# Redesigning a minibinder against a phage gp6-like connector protein

Our target is the phage gp6-like head-tail connector protein from Eubacteriales.

Target sequence: MLTADYKFYTETYHGKMEQAEFDRMAVLSSAYLDELTMGRTSGTLTADVEERAKLAFCAVADAYLLNEQGGGIASETNDGVSVTYVAGISNSKTEGRRLYEAAALFLGPTGLLYRGVR

Starting binder: SRKELLIVMIRPSTDFINELTEEIIELLEAGASAEDMAEIAEKRENIAYQQEVVAYMLKKLEKENQ

Computed backbone of the complex, before any changes:
Amino acid sequence: MLTADYKFYTETYHGKMEQAEFDRMAVLSSAYLDELTMGRTSGTLTADVEERAKLAFCAVADAYLLNEQGGGIASETNDGVSVTYVAGISNSKTEGRRLYEAAALFLGPTGLLYRGVR
Amino acid sequence: SRKELLIVMIRPSTDFINELTEEIIELLEAGASAEDMAEIAEKRENIAYQQEVVAYMLKKLEKENQ
Repeated sequence: MLTADYKFYTETYHGKMEQAEFDRMAVLSSAYLDELTMGRTSGTLTADVEERAKLAFCAVADAYLLNEQGGGIASETNDGVSVTYVAGISNSKTEGRRLYEAAALFLGPTGLLYRGVR
Repeated sequence: SRKELLIVMIRPSTDFINELTEEIIELLEAGASAEDMAEIAEKRENIAYQQEVVAYMLKKLEKENQ
């Protein structure tokens, strides 16, 4: 499965997650890209496509953390109203749309999001 | 577990499908201009893609239940 390490996340992608947060989100991000591309990220990738896929991995990891901080059903016992003060987290986009858009930003030009089996 | 991870991965796709469907309905109810019809077509393509992703995940889940 495709992954990006923390050094790539901070130095190339310029991500802001701490190491522990990144490690937690990395599991979800790797799984999401494998499912979204229907296994194509586990195949042979050119260097350019691989780098774009690593950028997508980082963006999806950020989106997963944002979704977690946006207050899911598990956060009902917390005052969700006070959490919604964080701009954009409780906006009209669903969690799924946020993940897809993060991935597609980098994968759109790669052909990995091609519909249909050949 | 692998089964639990797959179930968690299906939810984002179904949520996105539902959101796109609602947006299409809103455009149709508003009278669907020519520009809106192009937007609807793009949303339909995204729905079709997400349905393929869900089918892919469901096939993997069926193997986990064997």

The structures here are computed rather than measured, so take every effect on binding as a prediction.

## Trial 1: F16Q and V53F

We begin with F16Q and V53F. The binder's Phe16, on helix 1, rests against target Arg97 and Tyr100, while its Val53, on helix 2, meets target Leu36. Introduce both and what you get is a large predicted decline in binding.

The variant has no reliable placement on the target, and we can't separate the ring lost from the bulk added. The starting binder remains the reference, meaning our best design so far.

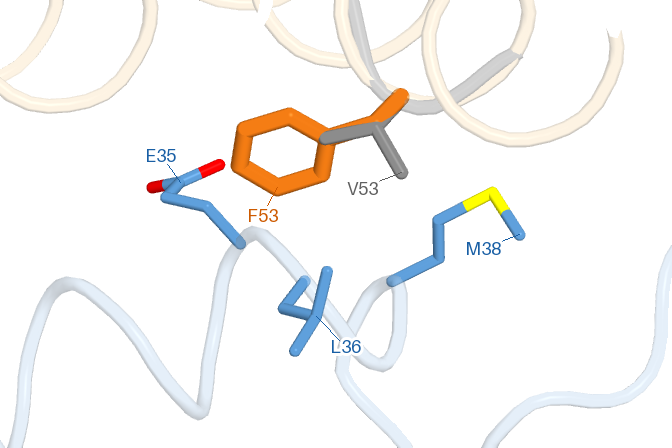
V53F overlaid on the earlier pose, with the old side chain gray, the new one orange, and target Glu35, Leu36 and Met38 blue. Only one of the repeated predictions is pictured each time, with dashes for its possible hydrogen bonds; the text follows the consensus of the predictions, so the two can differ.

## Trial 2: F16Y and M57K

F16Y adds a hydroxyl to that same ring, and M57K puts a positive charge where methionine touches target Glu35. Bearing these substitutions, the binder is predicted to bind far less strongly.

Lysine near glutamate sounds attractive, but no trustworthy complex emerges to show us what either change does.

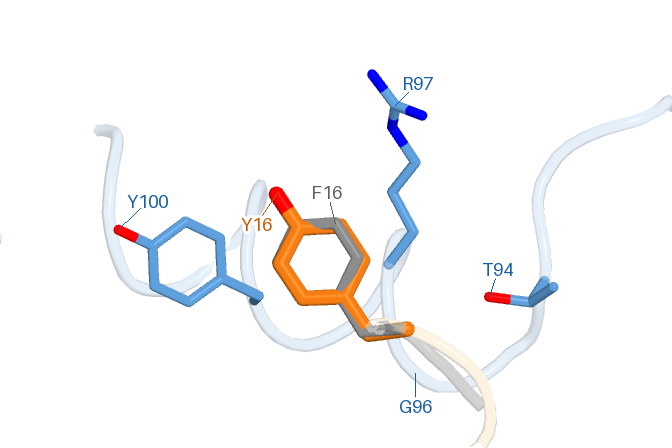
F16Y overlaid on the earlier pose, beside target Thr94, Gly96, Arg97 and Tyr100.

## Trial 3: E45Y and E52Y

Now we replace two binder acids. Glu45 forms a salt bridge with target Arg115; Glu52 lies against target Met38 and Arg115 and hydrogen-bonds to the Gly116 backbone. Relative to the reference, E45Y with E52Y makes the modelled interaction much weaker.

The new contacts are uncertain, though removing two negative charges beside an arginine is a plausible cause.

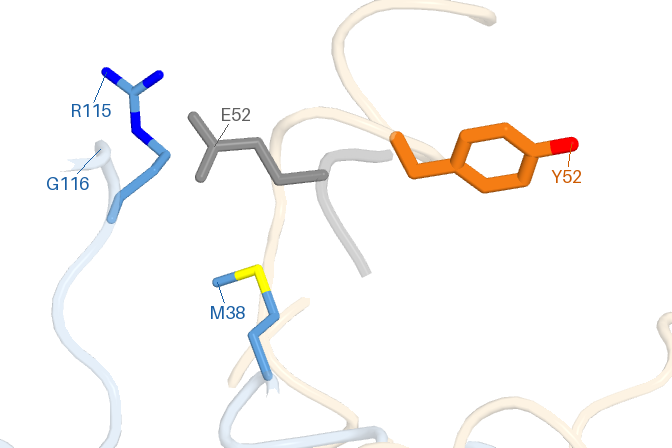
E52Y overlaid on the earlier pose, near target Met38, Arg115 and Gly116.

## Trial 4: F16Q

Here is F16Q alone, swapping the ring against target Arg97 and Tyr100 for a flexible amide. Introduce it and you get a steep fall in predicted binding.

No dependable binding position remains, so this change does harm even without V53F. Glutamine probably can't replace the flat surface that a ring offers to arginine and tyrosine.

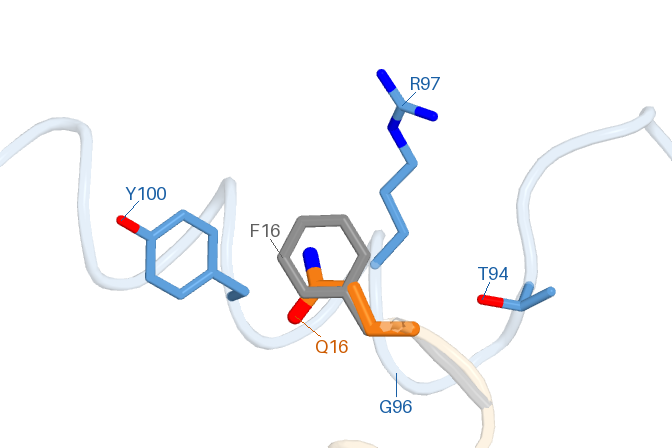
F16Q overlaid on the earlier pose, beside target Thr94, Gly96, Arg97 and Tyr100.

## Trial 5: M9T and Y49I

The binder's Met9 reaches target Ala31, Tyr32 and Glu35. Its Tyr49 nestles among target Met38, Leu113, Tyr114 and Arg115 and hydrogen-bonds to the Leu36 backbone. Carrying M9T and Y49I, the binder is expected to bind much less strongly.

We can't place this variant with confidence. Both replacements are shorter, and isoleucine has no hydroxyl, so either could be responsible.

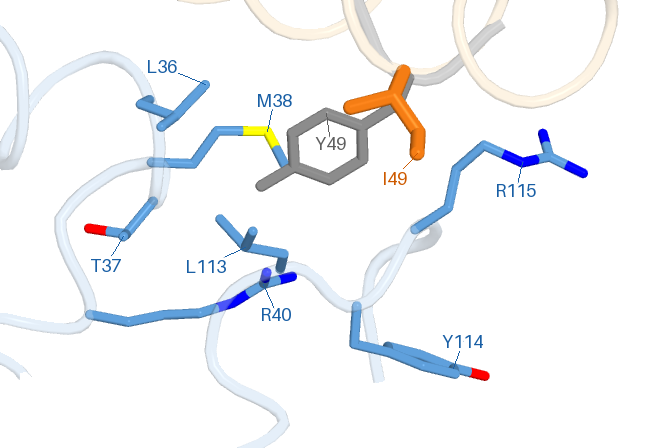
Y49I overlaid on the earlier pose, among target residues including Leu36, Met38, Tyr114 and Arg115.

## Trial 6: S13T

S13T adds a methyl group to a helix 1 serine that has no lasting contact with the target. Relative to the reference, it makes the predicted interaction far stronger, and we carry it forward.

Thr13 makes no lasting contact either, but things shift elsewhere. Binder Leu6 now meets target Glu35, binder Phe16 reaches target Gly96, and binder Asn46 meets target Tyr100, while binder Pro12 loses its packing against target Leu99. Perhaps the methyl adjusts how the helices sit.

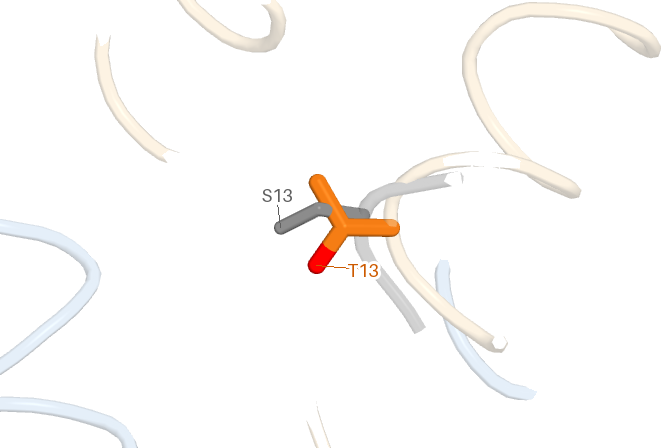
S13T, with no target residue close enough to draw.

## Trial 7: V8N and E39Q

V8N makes a helix 1 position polar, and E39Q removes a charge from helix 2. Neither original residue steadily touches the target. Introduce the pair and what you get is an improvement in predicted binding, so both join the reference.

The new residues also stay off the target, and binder Tyr56 loses a hydrogen bond to the backbone of target Gly39. The contacts don't explain this gain.

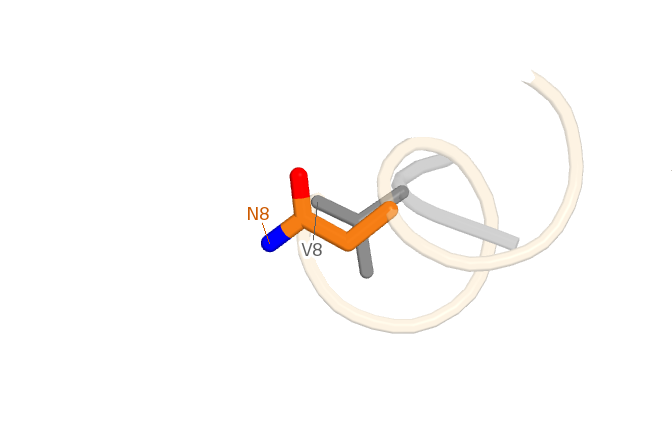
V8N, with no target residue near enough to show.

## Trial 8: L5Y and E26M

On the binder's first helix, Leu5 touches target Ala31, while Glu26 has no regular target partner. Bearing L5Y and E26M, the binder is predicted to bind far less strongly.

Tyr5 now leans on target Leu28 instead, and binder Met26 finds no partner. The ring may be too bulky for leucine's spot, but we can't rule out E26M.

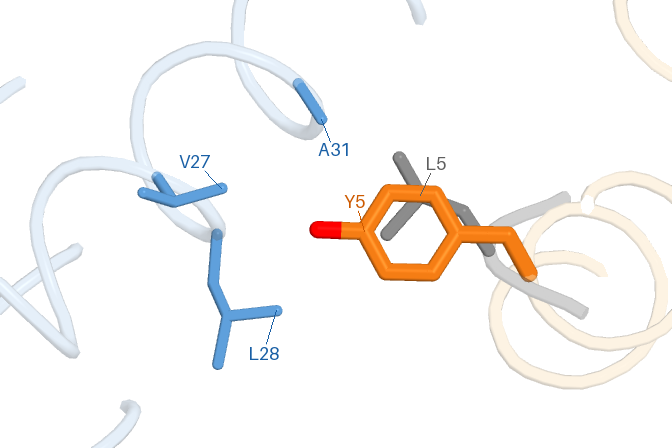
L5Y beside target Val27, Leu28 and Ala31.

## Trial 9: E52I

E52I replaces a glutamate that, in the current reference, touches target Met38, forms a salt bridge with Arg115 and hydrogen-bonds to the Gly116 backbone. Against that reference, the change makes the computed interaction much weaker.

No convincing complex forms. Isoleucine can make neither polar interaction, which suggests that hydrophobic packing alone isn't enough here.

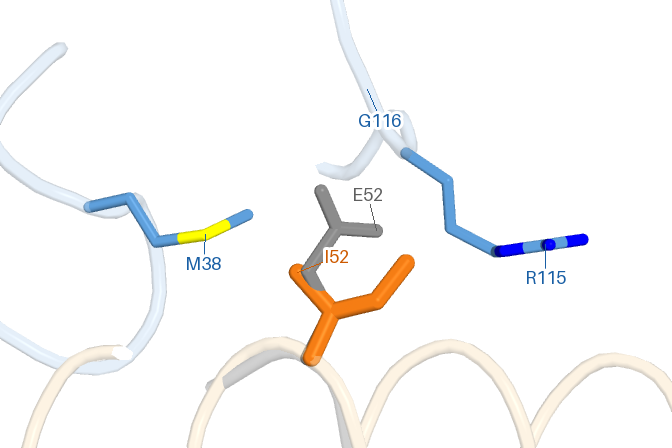
E52I overlaid on the earlier pose, near target Met38, Arg115 and Gly116.

## Trial 10: Y49W and Y56F

Next we trade aromatics for aromatics. Binder Tyr49 bonds to the target's Leu36 backbone and lies against its Met38 and Leu113–Arg115 loop; binder Tyr56 covers target Glu35 and Met38. Introduce Y49W and Y56F and you get a large predicted loss of binding.

The variant's placement is unclear. Both hydroxyls are gone and tryptophan needs more room, any of which might matter.

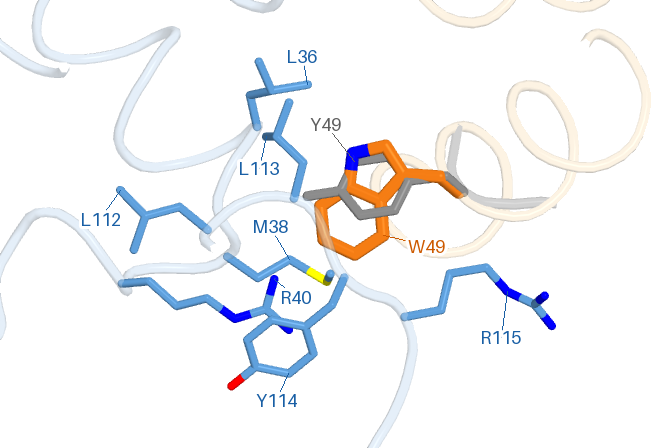
Y49W overlaid on the earlier pose, among target residues including Leu36, Met38, Leu113 and Arg115.

## Trial 11: L6V and K43I

Binder Leu6 only grazes target Glu35, and binder Lys43 sits near the like charge of target Arg97. With L6V and K43I, the binder is predicted to bind about as strongly as before, and we keep the reference.

Val6 settles against target Glu35, while binder Ile43 makes no sustained contact. Removing the apparent repulsion brings no evident benefit in this pairing.

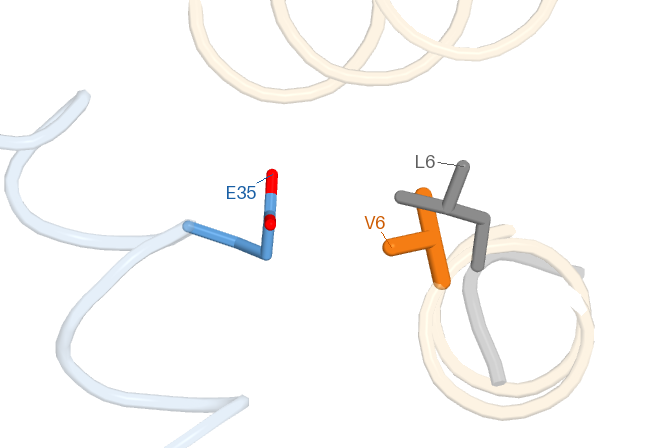
L6V beside target Glu35.

## Trial 12: P12M and L58K

Binder Pro12 just brushes target Gly96, and binder Leu58 has no stable target contact. Relative to the reference, P12M with L58K makes the modelled interaction stronger. Both carry forward.

Met12 reaches target Tyr64, Glu95 and Leu99, and binder Arg11 gains a salt bridge to that Glu95. Methionine probably fills space that proline couldn't, and it suits a helix better. Binder Lys58 stays off the target, though it could still contribute.

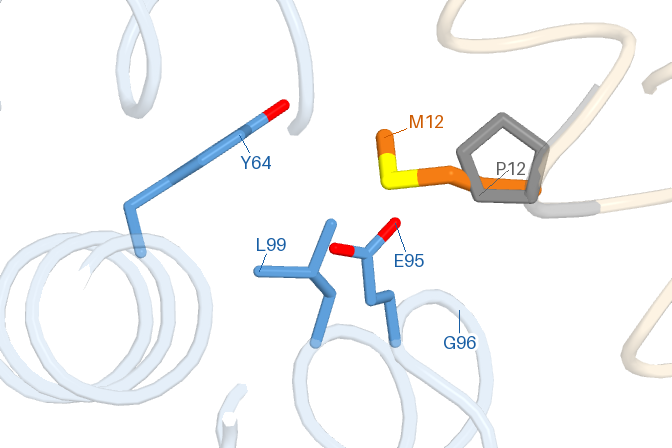
P12M among target Tyr64, Glu95, Gly96 and Leu99.

## Trial 13: F16Q and A48E

Binder Phe16 now lies against target Gly96, Arg97 and Tyr100, and binder Ala48 touches target Arg115. Introduce F16Q with A48E and what you get is a decline in predicted binding.

Gln16 keeps the same neighbours, Glu48 adds a salt bridge to target Arg115, and binder Gln50 meets target Tyr100. Those additions apparently don't make up for the ring.

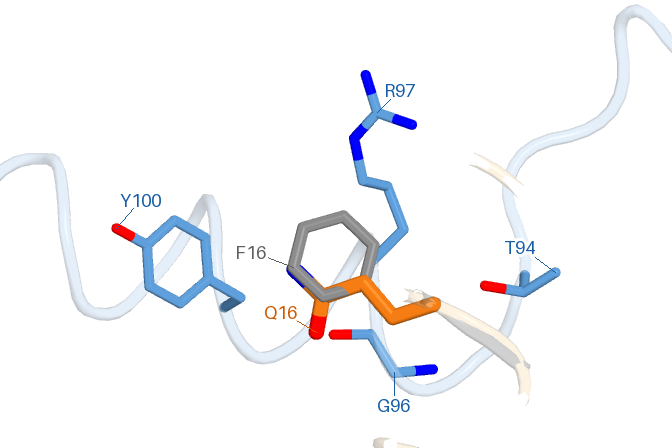
F16Q beside target Thr94, Gly96, Arg97 and Tyr100.

## Trial 14: A48S

A48S adds a hydroxyl to the alanine against target Arg115. Bearing it, the binder has roughly unchanged predicted affinity, so the reference stands.

Ser48 only skims that arginine, and binder Glu52 loses its packing against it too. These particular packing contacts seem to matter little.

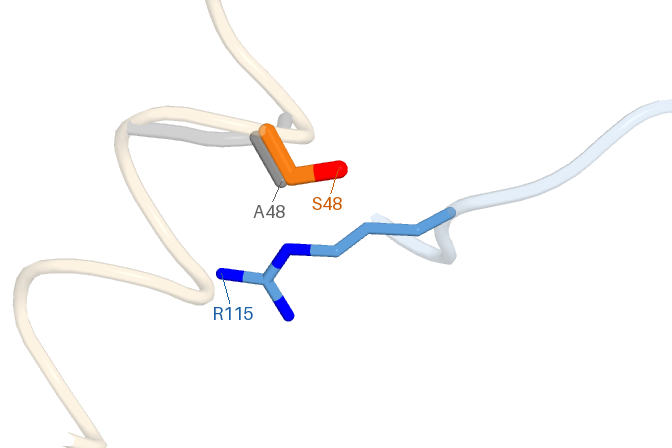
A48S beside target Arg115.

## Trial 15: E19D and Q50Y

Binder Glu19 lies against target Thr94 and Arg97, with a hydrogen bond to the first and a salt bridge to the second. Binder Gln50 lightly touches target Leu36 and Tyr100. Relative to the reference, E19D with Q50Y makes the predicted interaction far weaker.

Asp19 keeps the salt bridge but trades target Thr94 for Lys93. Tyr50 presses against target Leu36 and Tyr100, hydrogen-bonding to the latter. Meanwhile, binder Arg11, Met12 and Asn46 lose their respective interactions with target Glu95, Tyr64 and Tyr100. The shorter acid, the larger ring or both may shift the binder.

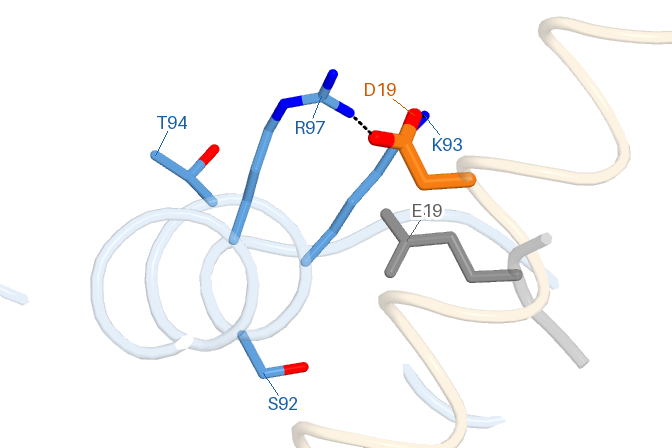
E19D near target Ser92, Lys93, Thr94 and Arg97.

## Trial 16: F16Y

Now take F16Y alone, on the ring facing target Gly96, Arg97 and Tyr100. Introduce it and you get essentially no shift in predicted binding. The reference keeps phenylalanine.

Tyr16 holds the same partners, and binder Gln50 gains packing against target Tyr100. Either ring seems to serve, which casts suspicion on M57K in trial 2, although the reference was different then.

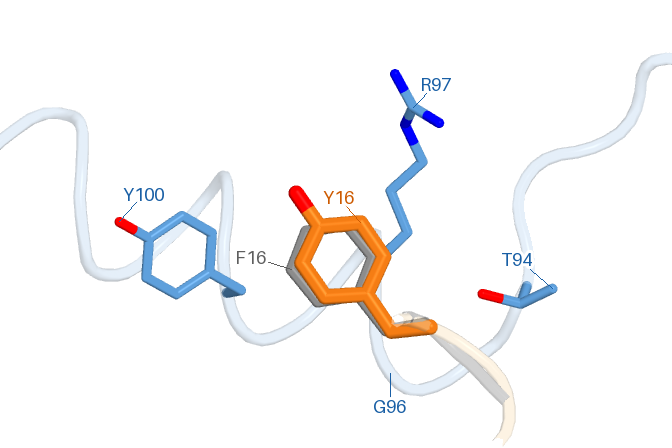
F16Y beside target Thr94, Gly96, Arg97 and Tyr100.

## Trial 17: F16T

F16T puts a small, branched side chain in place of that same ring. Bearing it, the binder is expected to bind less strongly.

Thr16 touches target Arg97 and hydrogen-bonds to its backbone, but gives up Gly96 and Tyr100. Binder Leu20 and Gln50 pick up contacts with target Arg97 and Tyr100 respectively. Again, new contacts appear not to replace a broad aromatic face.

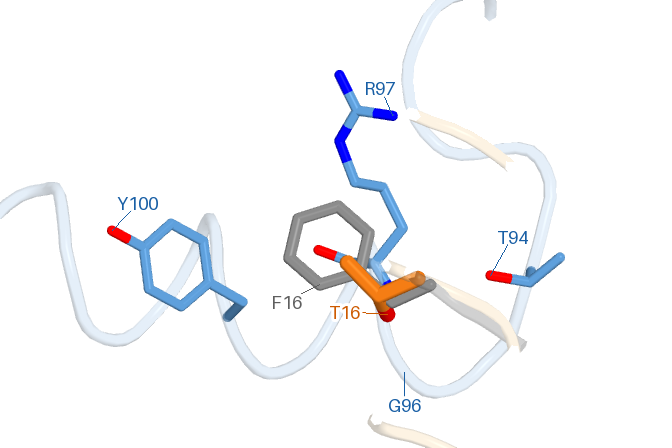
F16T beside target Thr94, Gly96, Arg97 and Tyr100.

## Trial 18: F16Q and Y56L

F16Q removes the ring against target Gly96, Arg97 and Tyr100, and Y56L removes the one over target Glu35 and Met38. Relative to the reference, they make the computed interaction much weaker.

We have no reliable complex to inspect. The drop exceeds that of trial 13, hinting that binder Tyr56 matters, but Y56L is never tested alone.

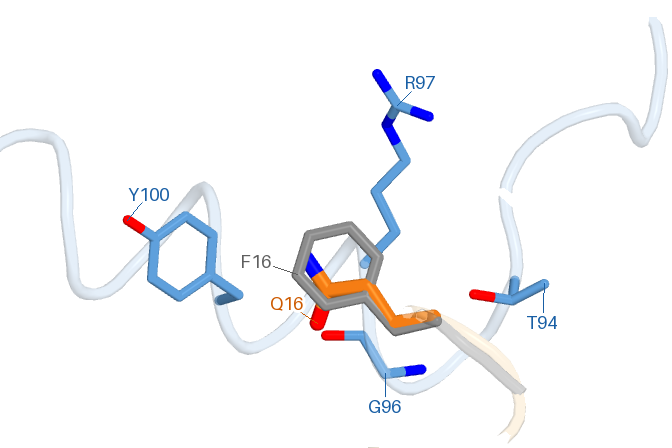
F16Q overlaid on the earlier pose, beside target Thr94, Gly96, Arg97 and Tyr100.

## What this target wants

Our best design comes from trial 12 and carries V8N, P12M, S13T, E39Q and L58K. It is predicted to bind far better than the starting binder, with a confidently modelled interface.

Final binder: SRKELLINMIRMTTDFINELTEEIIELLEAGASAEDMAQIAEKRENIAYQQEVVAYMKKKLEKENQ

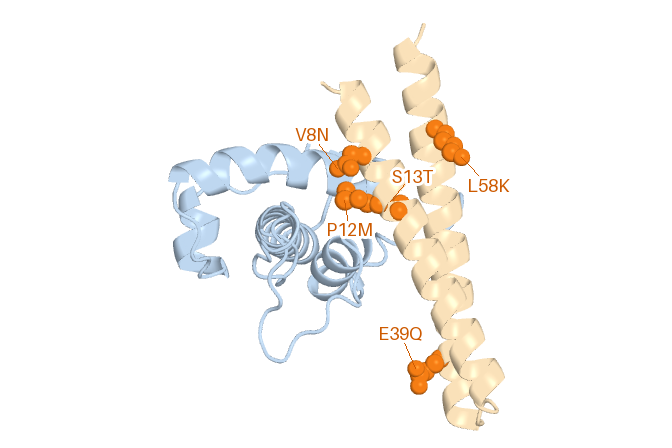
The final complex, with the target pale blue, the binder pale orange, and side chains that differ from the start as orange spheres.

On the binder's first helix, the predictions favor an aromatic ring at position 16, phenylalanine or tyrosine, against target Gly96, Arg97 and Tyr100. With evidence only from paired changes, they also favor long hydrophobic side chains at 9 and 12, and glutamate at 19 to reach target Thr94 and Arg97. Threonine is strongly favored over serine at 13, so positions outside the contact surface deserve attention too.

On the second helix, they favor glutamate at 52 for target Arg115 and the Gly116 backbone. Paired changes support keeping tyrosine at 49, bonded to the target's Leu36 backbone, and at 56, over its Glu35 and Met38. Binder Val53 and Met57 complete that patch, while Lys60, never varied, pairs with target Asp34 and Glu35.

The predictions argue against glutamine or threonine at 16 and against replacing the acid at 52 with a hydrophobic residue. More tentatively, they discourage extra bulk at 5, 49, 50 and 53, and lysine at 57. And when a change adds a hydrogen bond or salt bridge, check what the rest of the interface gives up.